# Substitutions in a nanobody against a helix-turn-helix regulator

The target is a helix-turn-helix transcriptional regulator from Comamonadaceae.

Target sequence, possibly a single domain: MAILRKLETRAELGYRSNTSIDNAVKTGLITRPVPIGARAVGWPDDEIRAINAARIAGKTDDEIRTLVEYLQGQRAIKFERLIGGMAANDAAPAPAAAGNVVELGRR

Starting nanobody, numbered sequentially along the chain: DVQLVESGGGLVQAGGSLRLSCAASGFTISDDYMYWGRQAPGKGREWVSGIDTAEDIPAYASSVKGRFTISRDNAKNTLYLQMNNLKPEDTALYYCARVPDPDDPAPGFFSAHWGQGTQVTVSS

Computed backbone of the complex, before any changes:
Amino acid sequence: MAILRKLETRAELGYRSNTSIDNAVKTGLITRPVPIGARAVGWPDDEIRAINAARIAGKTDDEIRTLVEYLQGQRAIKFERLIGGMAANDAAPAPAAAGNVVELGRR
Amino acid sequence: DVQLVESGGGLVQAGGSLRLSCAASGFTISDDYMYWGRQAPGKGREWVSGIDTAEDIPAYASSVKGRFTISRDNAKNTLYLQMNNLKPEDTALYYCARVPDPDDPAPGFFSAHWGQGTQVTVSS
Repeated sequence: MAILRKLETRAELGYRSNTSIDNAVKTGLITRPVPIGARAVGWPDDEIRAINAARIAGKTDDEIRTLVEYLQGQRAIKFERLIGGMAANDAAPAPAAAGNVVELGRR
Repeated sequence: DVQLVESGGGLVQAGGSLRLSCAASGFTISDDYMYWGRQAPGKGREWVSGIDTAEDIPAYASSVKGRFTISRDNAKNTLYLQMNNLKPEDTALYYCARVPDPDDPAPGFFSAHWGQGTQVTVSS
């Protein structure tokens, strides 16, 4: 899994302008980018490939919007799976019901 | 033979609550990623909430976050959706789905096995 910058994401999705990518994010047709620096963002490449596969399979914009919600929800789960193999052996001593962050604080 | 049977739907006033159940057979829910979806009249299917049952990690669509809570009971092999502060736009056929391969997000999401559904109708 790699993080794509805006130009790479645009090329992968077939968009001809940065305005088209920005509108697709606003309308929920691609996932929200993740920060990778002070003023830099990017997209996980597997999310962009999933969106492309859905379009190639003829999914509607509404179906793609719900796929995008699903993909964004998977971000925290993928991180927790990664640290779950480590954190189950090395779990922080956190109070019960402490988390108000997306899924990462559930204990 | 994988089966998913949803129940707990009904007619409820706006602001009310319902708890949906999804009884699973043919597999153990603790080994899978599962989700609730819904389909309103004249609309496509919408992902609502999912859970990684091994890590007990929920996720929610933006439209239901803060109002709905997904959970499971491994002893009963059952997935739940607690729906609070219901709105008329929550009216839909609700169904649960199994996604056994989280590394294959688009095909797994769209070709997940899901049940017949349970109807939720929220009146204003």

All structures and binding outcomes here come from computation, not from experiment.

## Ala59Leu/Phe109His

The first candidate, Ala59Leu/Phe109His, brings a large predicted loss relative to the start. The nanobody's Ala59, in CDR2, lies against target Gly73 and Ile77, while Phe109, in CDR3, rests on target Thr66, Leu67 and Tyr70. The variant cannot be placed reliably. Leucine may crowd the helix and histidine may be too polar, but their effects cannot be separated.

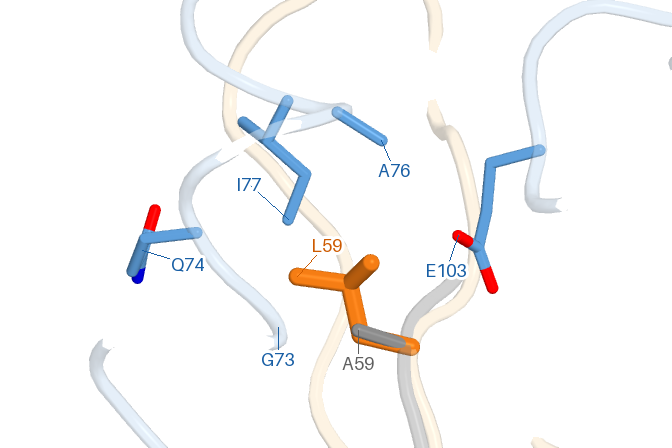
Ala59Leu, overlaid on the earlier pose near target Gly73 and Ile77, with the old side chain gray, the new one orange and target residues blue. Here and below, any dashes link polar atoms that lie close in one sampled model; the text follows the consensus of the predictions, so the two can differ.

## Tyr33Glu/Pro105Met

With Tyr33Glu/Pro105Met, computed binding goes down. In the starting design, Tyr33 of CDR1 touches target Tyr70 and Ile77 and hydrogen-bonds to Gln74, and Pro105 of CDR3 meets target Leu71. No dependable pose emerges, although a charged glutamate is plausibly a poor replacement for a packed aromatic ring.

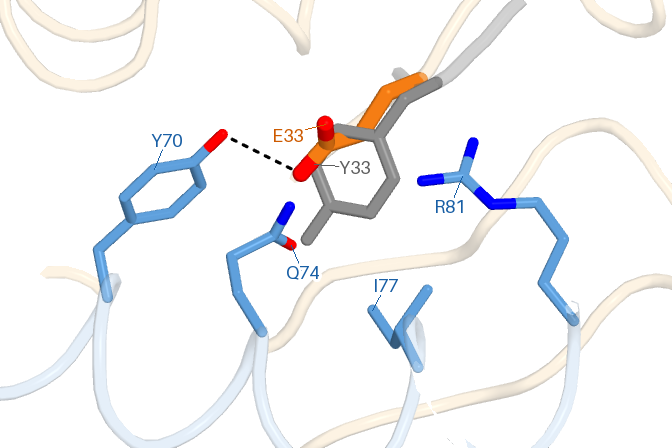
Tyr33Glu beside target Tyr70, Gln74, Ile77 and Arg81.

## Ala54Lys

Ala54Lys makes the nanobody more likely to bind, by the model, and gives the best design so far. Neither residue at this CDR2 position keeps a steady hold on the target, though neighboring Glu55 now touches target Arg81. The benefit may therefore be indirect.

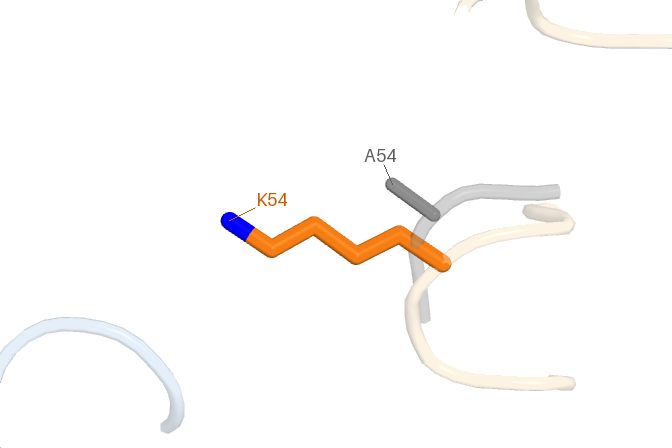
Ala54Lys, with no target residue near enough to draw.

## Asp52Asn/Ile57Thr

The predicted effect of Asp52Asn/Ile57Thr is positive, and both CDR2 substitutions are carried forward. Neutral Asn52 stays against target Ile77 but gives up the salt bridge to Arg81. Thr57 keeps isoleucine's contacts with target Ile77 and Glu80, and in a shifted pose the nanobody's Glu55 also reaches Glu80. A smaller, polar threonine may suit this partly charged surface, but neither substitution can be credited alone.

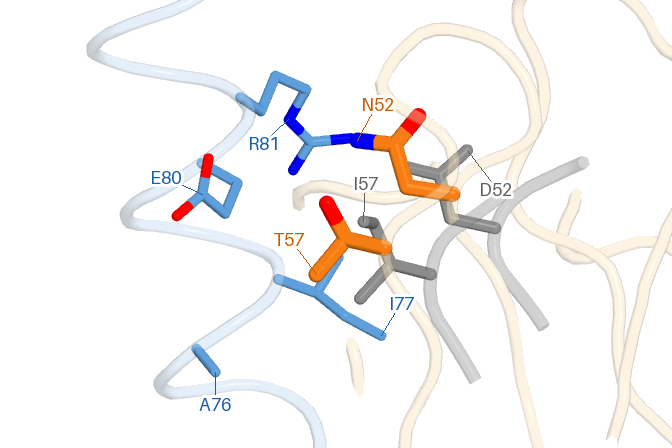
Asp52Asn/Ile57Thr with target Ala76, Ile77, Glu80 and Arg81.

## Pro107Leu

Pro107Leu leaves computed binding about level and is not kept. The pose shifts, but neither proline nor leucine at this CDR3 position makes lasting contact, so the added hydrophobic surface apparently goes unused.

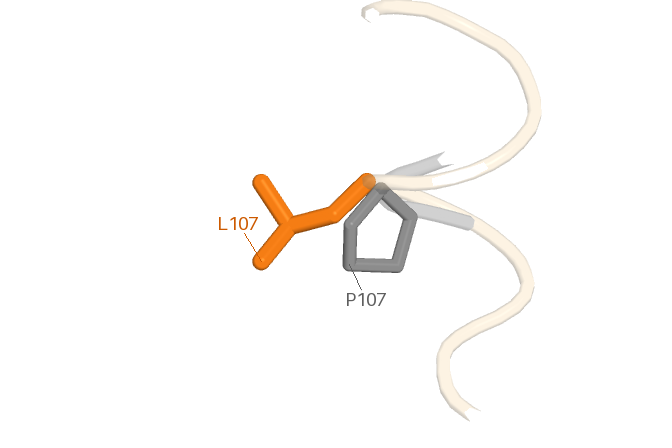
Pro107Leu, with no target residue within drawing distance.

## Ile51Val/Phe109Trp

Ile51Val/Phe109Trp produces a predicted loss. Nanobody position 51 only grazes target Ile77 with either side chain. Trp109 retains target Thr66 and Tyr70 but loses Leu67, and the pose moves. The larger ring may fit less well, although a contribution from valine cannot be excluded.

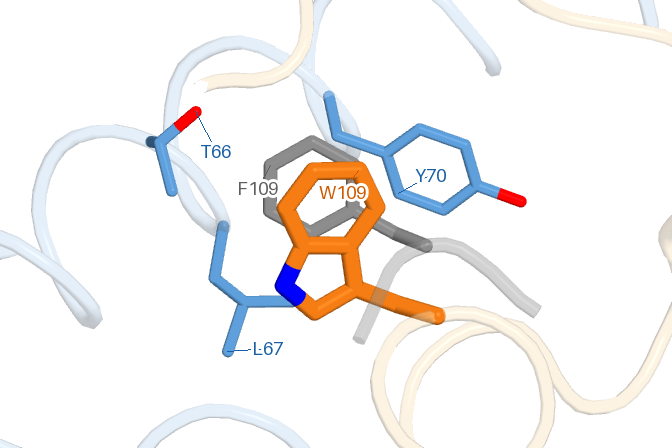
Phe109Trp beside target Thr66, Leu67 and Tyr70.

## Asn52Asp/Pro102Ile

Computed binding goes up with Asn52Asp/Pro102Ile, and this candidate becomes the best design so far. Aspartate at 52 restores the salt bridge to target Arg81. In CDR3, Pro102 only brushes target Gln74 and Arg81, whereas Ile102 settles against Gln74 and Lys78, whose side chains offer nonpolar stretches beneath their polar tips.

Elsewhere on the nanobody, Asp31 forms a second salt bridge to Arg81 and Lys54 leans on the same arginine, while Glu55 leaves target Glu80. Both charge pairing and new packing could contribute to the gain.

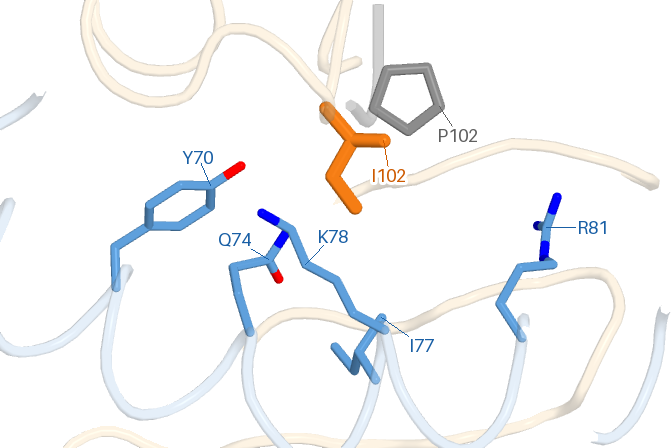
Pro102Ile among target Tyr70, Gln74, Ile77, Lys78 and Arg81.

## Ala59Phe/Pro105Met

The Ala59Phe/Pro105Met candidate is far less likely to bind, by the model, and has no trustworthy pose. Beforehand, the nanobody's Ala59 fits against target Gly73 and Ile77, and Pro105 against target Ala50 and Leu71. A helical glycine allows a close approach that phenylalanine may obstruct, while methionine removes proline's restraint on the loop.

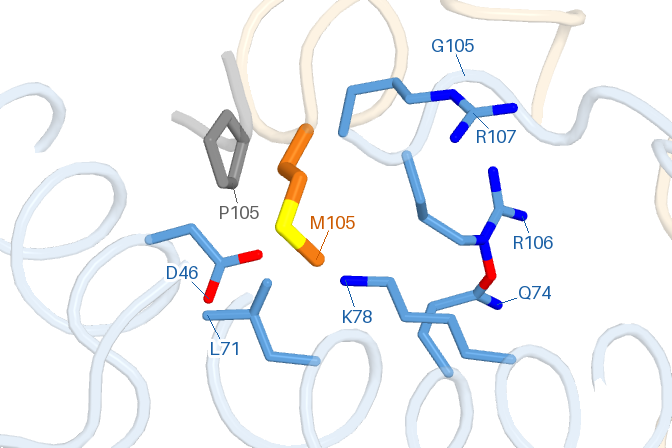
Pro105Met with target residues including Asp46, Leu71, Gln74 and Lys78.

## Lys54Glu/Phe109Ile

A large predicted loss follows Lys54Glu/Phe109Ile. Glu54 scarcely reaches target Arg81, and Ile109 keeps target Thr66 and Leu67 but loses Tyr70. As the pose shifts, the nanobody's Asp31 and Tyr33 both release Arg81, with Tyr33 moving onto Tyr70. Another acid beside Asp52 and Glu55 might unsettle the network around the arginine, though that change is not tested alone.

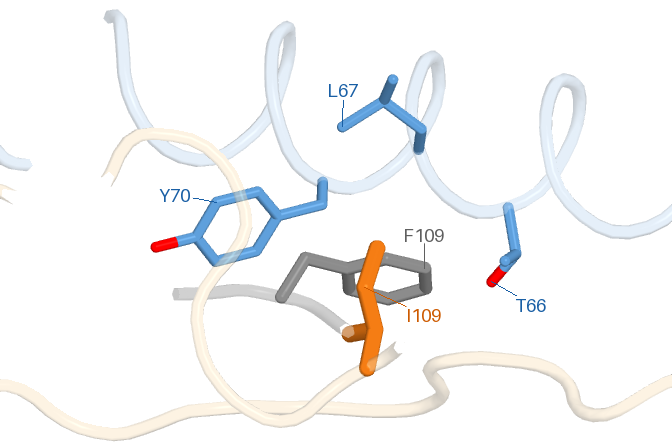
Phe109Ile next to target Thr66, Leu67 and Tyr70.

## Pro105Lys/Phe110Gln

For Pro105Lys/Phe110Gln, the predicted effect is strongly negative. In the best design so far, Phe110 of CDR3 lies across target Lys59, Glu63 and Leu67, and Pro105 covers target Ala50 and Leu71. The variant's placement is uncertain, but charged or polar groups would be expected to replace this packing poorly.

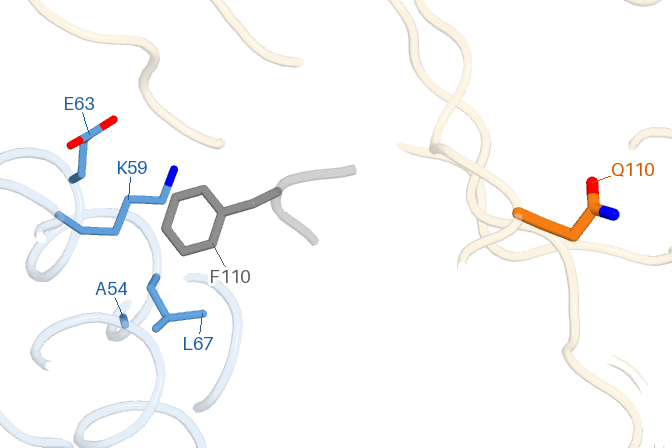
Phe110Gln, overlaid on the earlier pose, with target Ala54, Lys59, Glu63 and Leu67.

## Pro105Gly/Phe110Ile

Pro105Gly/Phe110Ile sends computed binding sharply down. No reliable pose shows what becomes of the contacts at target Leu71 and Leu67. Glycine has no side chain and loosens a loop, while isoleucine lacks phenylalanine's flat face, suggesting that shape or rigidity matters as well as polarity.

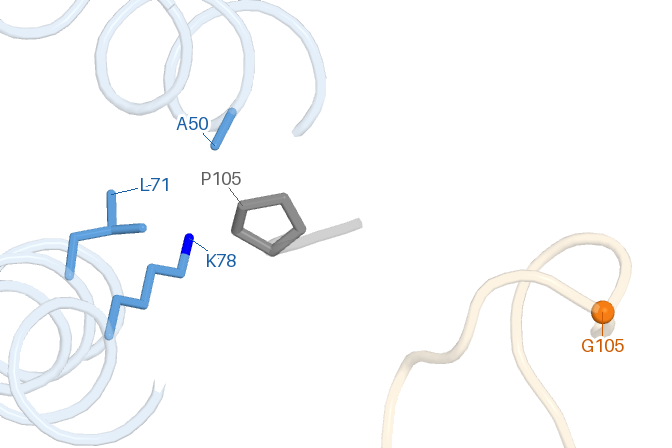
Pro105Gly, superimposed on the earlier pose, with target Ala50, Leu71 and Lys78.

## Asp52Glu/Ile102Pro

Asp52Glu/Ile102Pro results in a large predicted loss. Glu52 keeps its charge but touches target Ile77 instead of pairing with Arg81, and Pro102 surrenders the packing against target Gln74 and Lys78. The pose shifts, the nanobody's Asp31 loses its salt bridge, and Tyr33 trades Arg81 for target Tyr70 and Gln74. Negative charge at 52 thus seems insufficient by itself to hold the arginine.

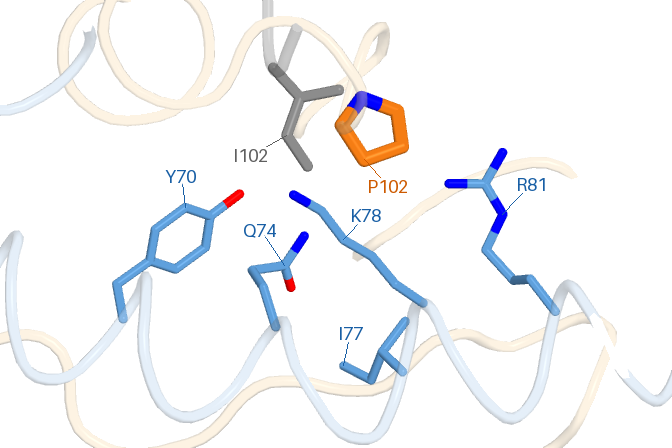
Ile102Pro among target Tyr70, Gln74, Ile77, Lys78 and Arg81.

## Ala106Leu/Phe109Ile

The predicted effect of Ala106Leu/Phe109Ile is roughly neutral, and the pair is not carried forward. Leu106 meets target Ala53 in place of Ala50, which the nanobody's Pro105 also leaves. Ile109 holds target Leu67 and Tyr70 but not Thr66. Isoleucine is therefore tolerated in this setting, perhaps because leucine compensates, or because the earlier loss with Ile109 owes more to Lys54Glu.

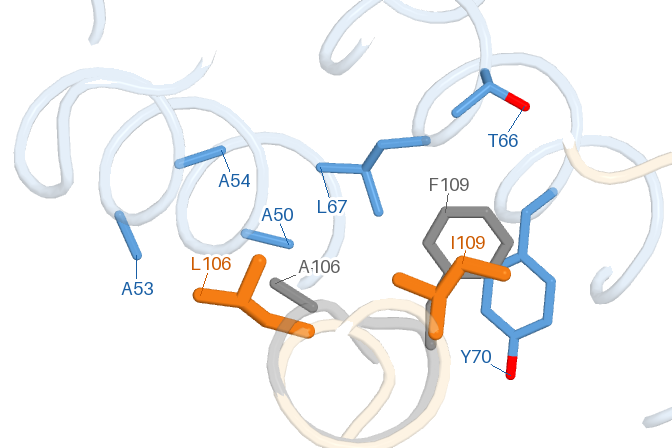
Ala106Leu/Phe109Ile with target Ala50, Ala53, Thr66, Leu67 and Tyr70.

## Pro105Leu/Phe110Lys

By the model, Pro105Leu/Phe110Lys leaves the nanobody much less likely to bind. The complex cannot be modelled with confidence. Leucine remains nonpolar but lacks proline's ring, and lysine puts a positive charge where phenylalanine meets target Leu67 and Lys59. Either could be responsible.

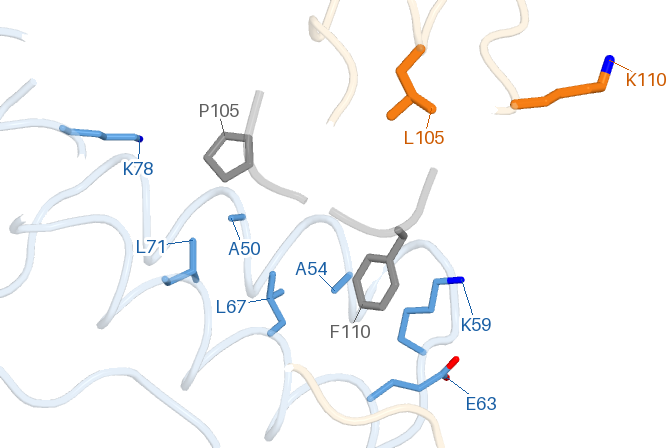
Pro105Leu/Phe110Lys, overlaid on the earlier pose, near target Ala50, Lys59, Glu63, Leu67 and Leu71.

## Asp52Tyr/Phe110Gln

Computed binding falls steeply with Asp52Tyr/Phe110Gln. Tyr52 exchanges the salt bridge for a hydrogen bond to target Gln74 and packing against Ile77 and Arg81, while Gln110 finds no steady partner. In the shifted pose, the nanobody's Glu55 pairs with Arg81 and Trp47 and Thr57 add contacts, but Asp31 and Tyr33 lose the arginine. The new interactions apparently fail to repay those lost.

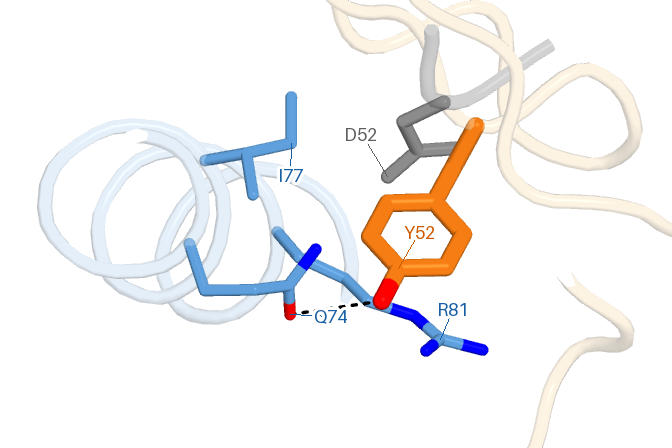
Asp52Tyr beside target Gln74, Ile77 and Arg81.

## Phe109Asn

Phe109Asn alone causes a large predicted loss. The nanobody adopts a different pose, in which Asn109 has left target Thr66, Leu67 and Tyr70 and only skims Lys59. This isolates the importance of position 109, probably because a small amide cannot supply the nonpolar surface that this helix face accepts.

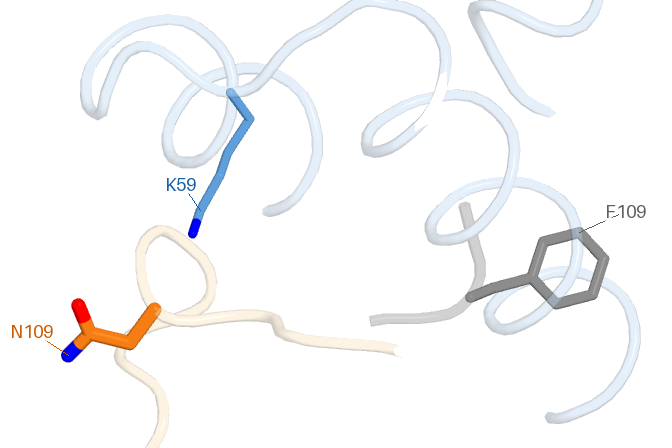
Phe109Asn near target Lys59, with the earlier nanobody overlaid on the new pose.

## The final design: Ala54Lys/Ile57Thr/Pro102Ile

The best design overall carries Ala54Lys/Ile57Thr/Pro102Ile, with position 52 back at its original aspartate. By the model, it is far more likely to bind than the start, and its interface is predicted with confidence.

Final sequence: DVQLVESGGGLVQAGGSLRLSCAASGFTISDDYMYWGRQAPGKGREWVSGIDTKEDTPAYASSVKGRFTISRDNAKNTLYLQMNNLKPEDTALYYCARVPDIDDPAPGFFSAHWGQGTQVTVSS

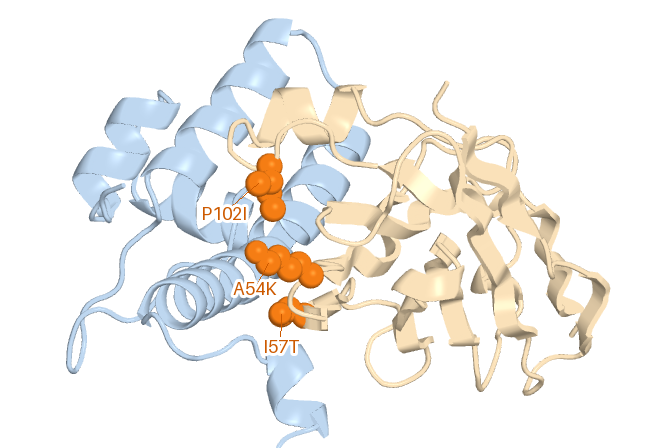
The final complex, with the target pale blue, the nanobody pale orange and side chains that differ from the start as orange spheres.

## What the target wants from a binder

The predictions favor nonpolar CDR3 packing: Phe109 on target Thr66, Leu67 and Tyr70, Phe110 on target Lys59, Glu63 and Leu67, Pro105 on target Ala50 and Leu71, and Ile102 on target Gln74 and Lys78. They also favor a polar cluster around target Arg81, with salt bridges from the nanobody's Asp31 and Asp52, a hydrogen bond from Tyr33, and Lys54 and Glu55 alongside.

The nanobody's compact Thr57 and Ala59 sit against target Ile77. Framework residues Trp47 and Ser62 hydrogen-bond to target Thr66 and Glu69, respectively, although no candidate tests them.

The predictions argue most directly against a small polar residue at nanobody position 109. On the less certain evidence of paired substitutions, they also disfavor bulk at 59, glutamate at 33, 52 or 54, tryptophan at 109, and replacement of Pro105 or Phe110.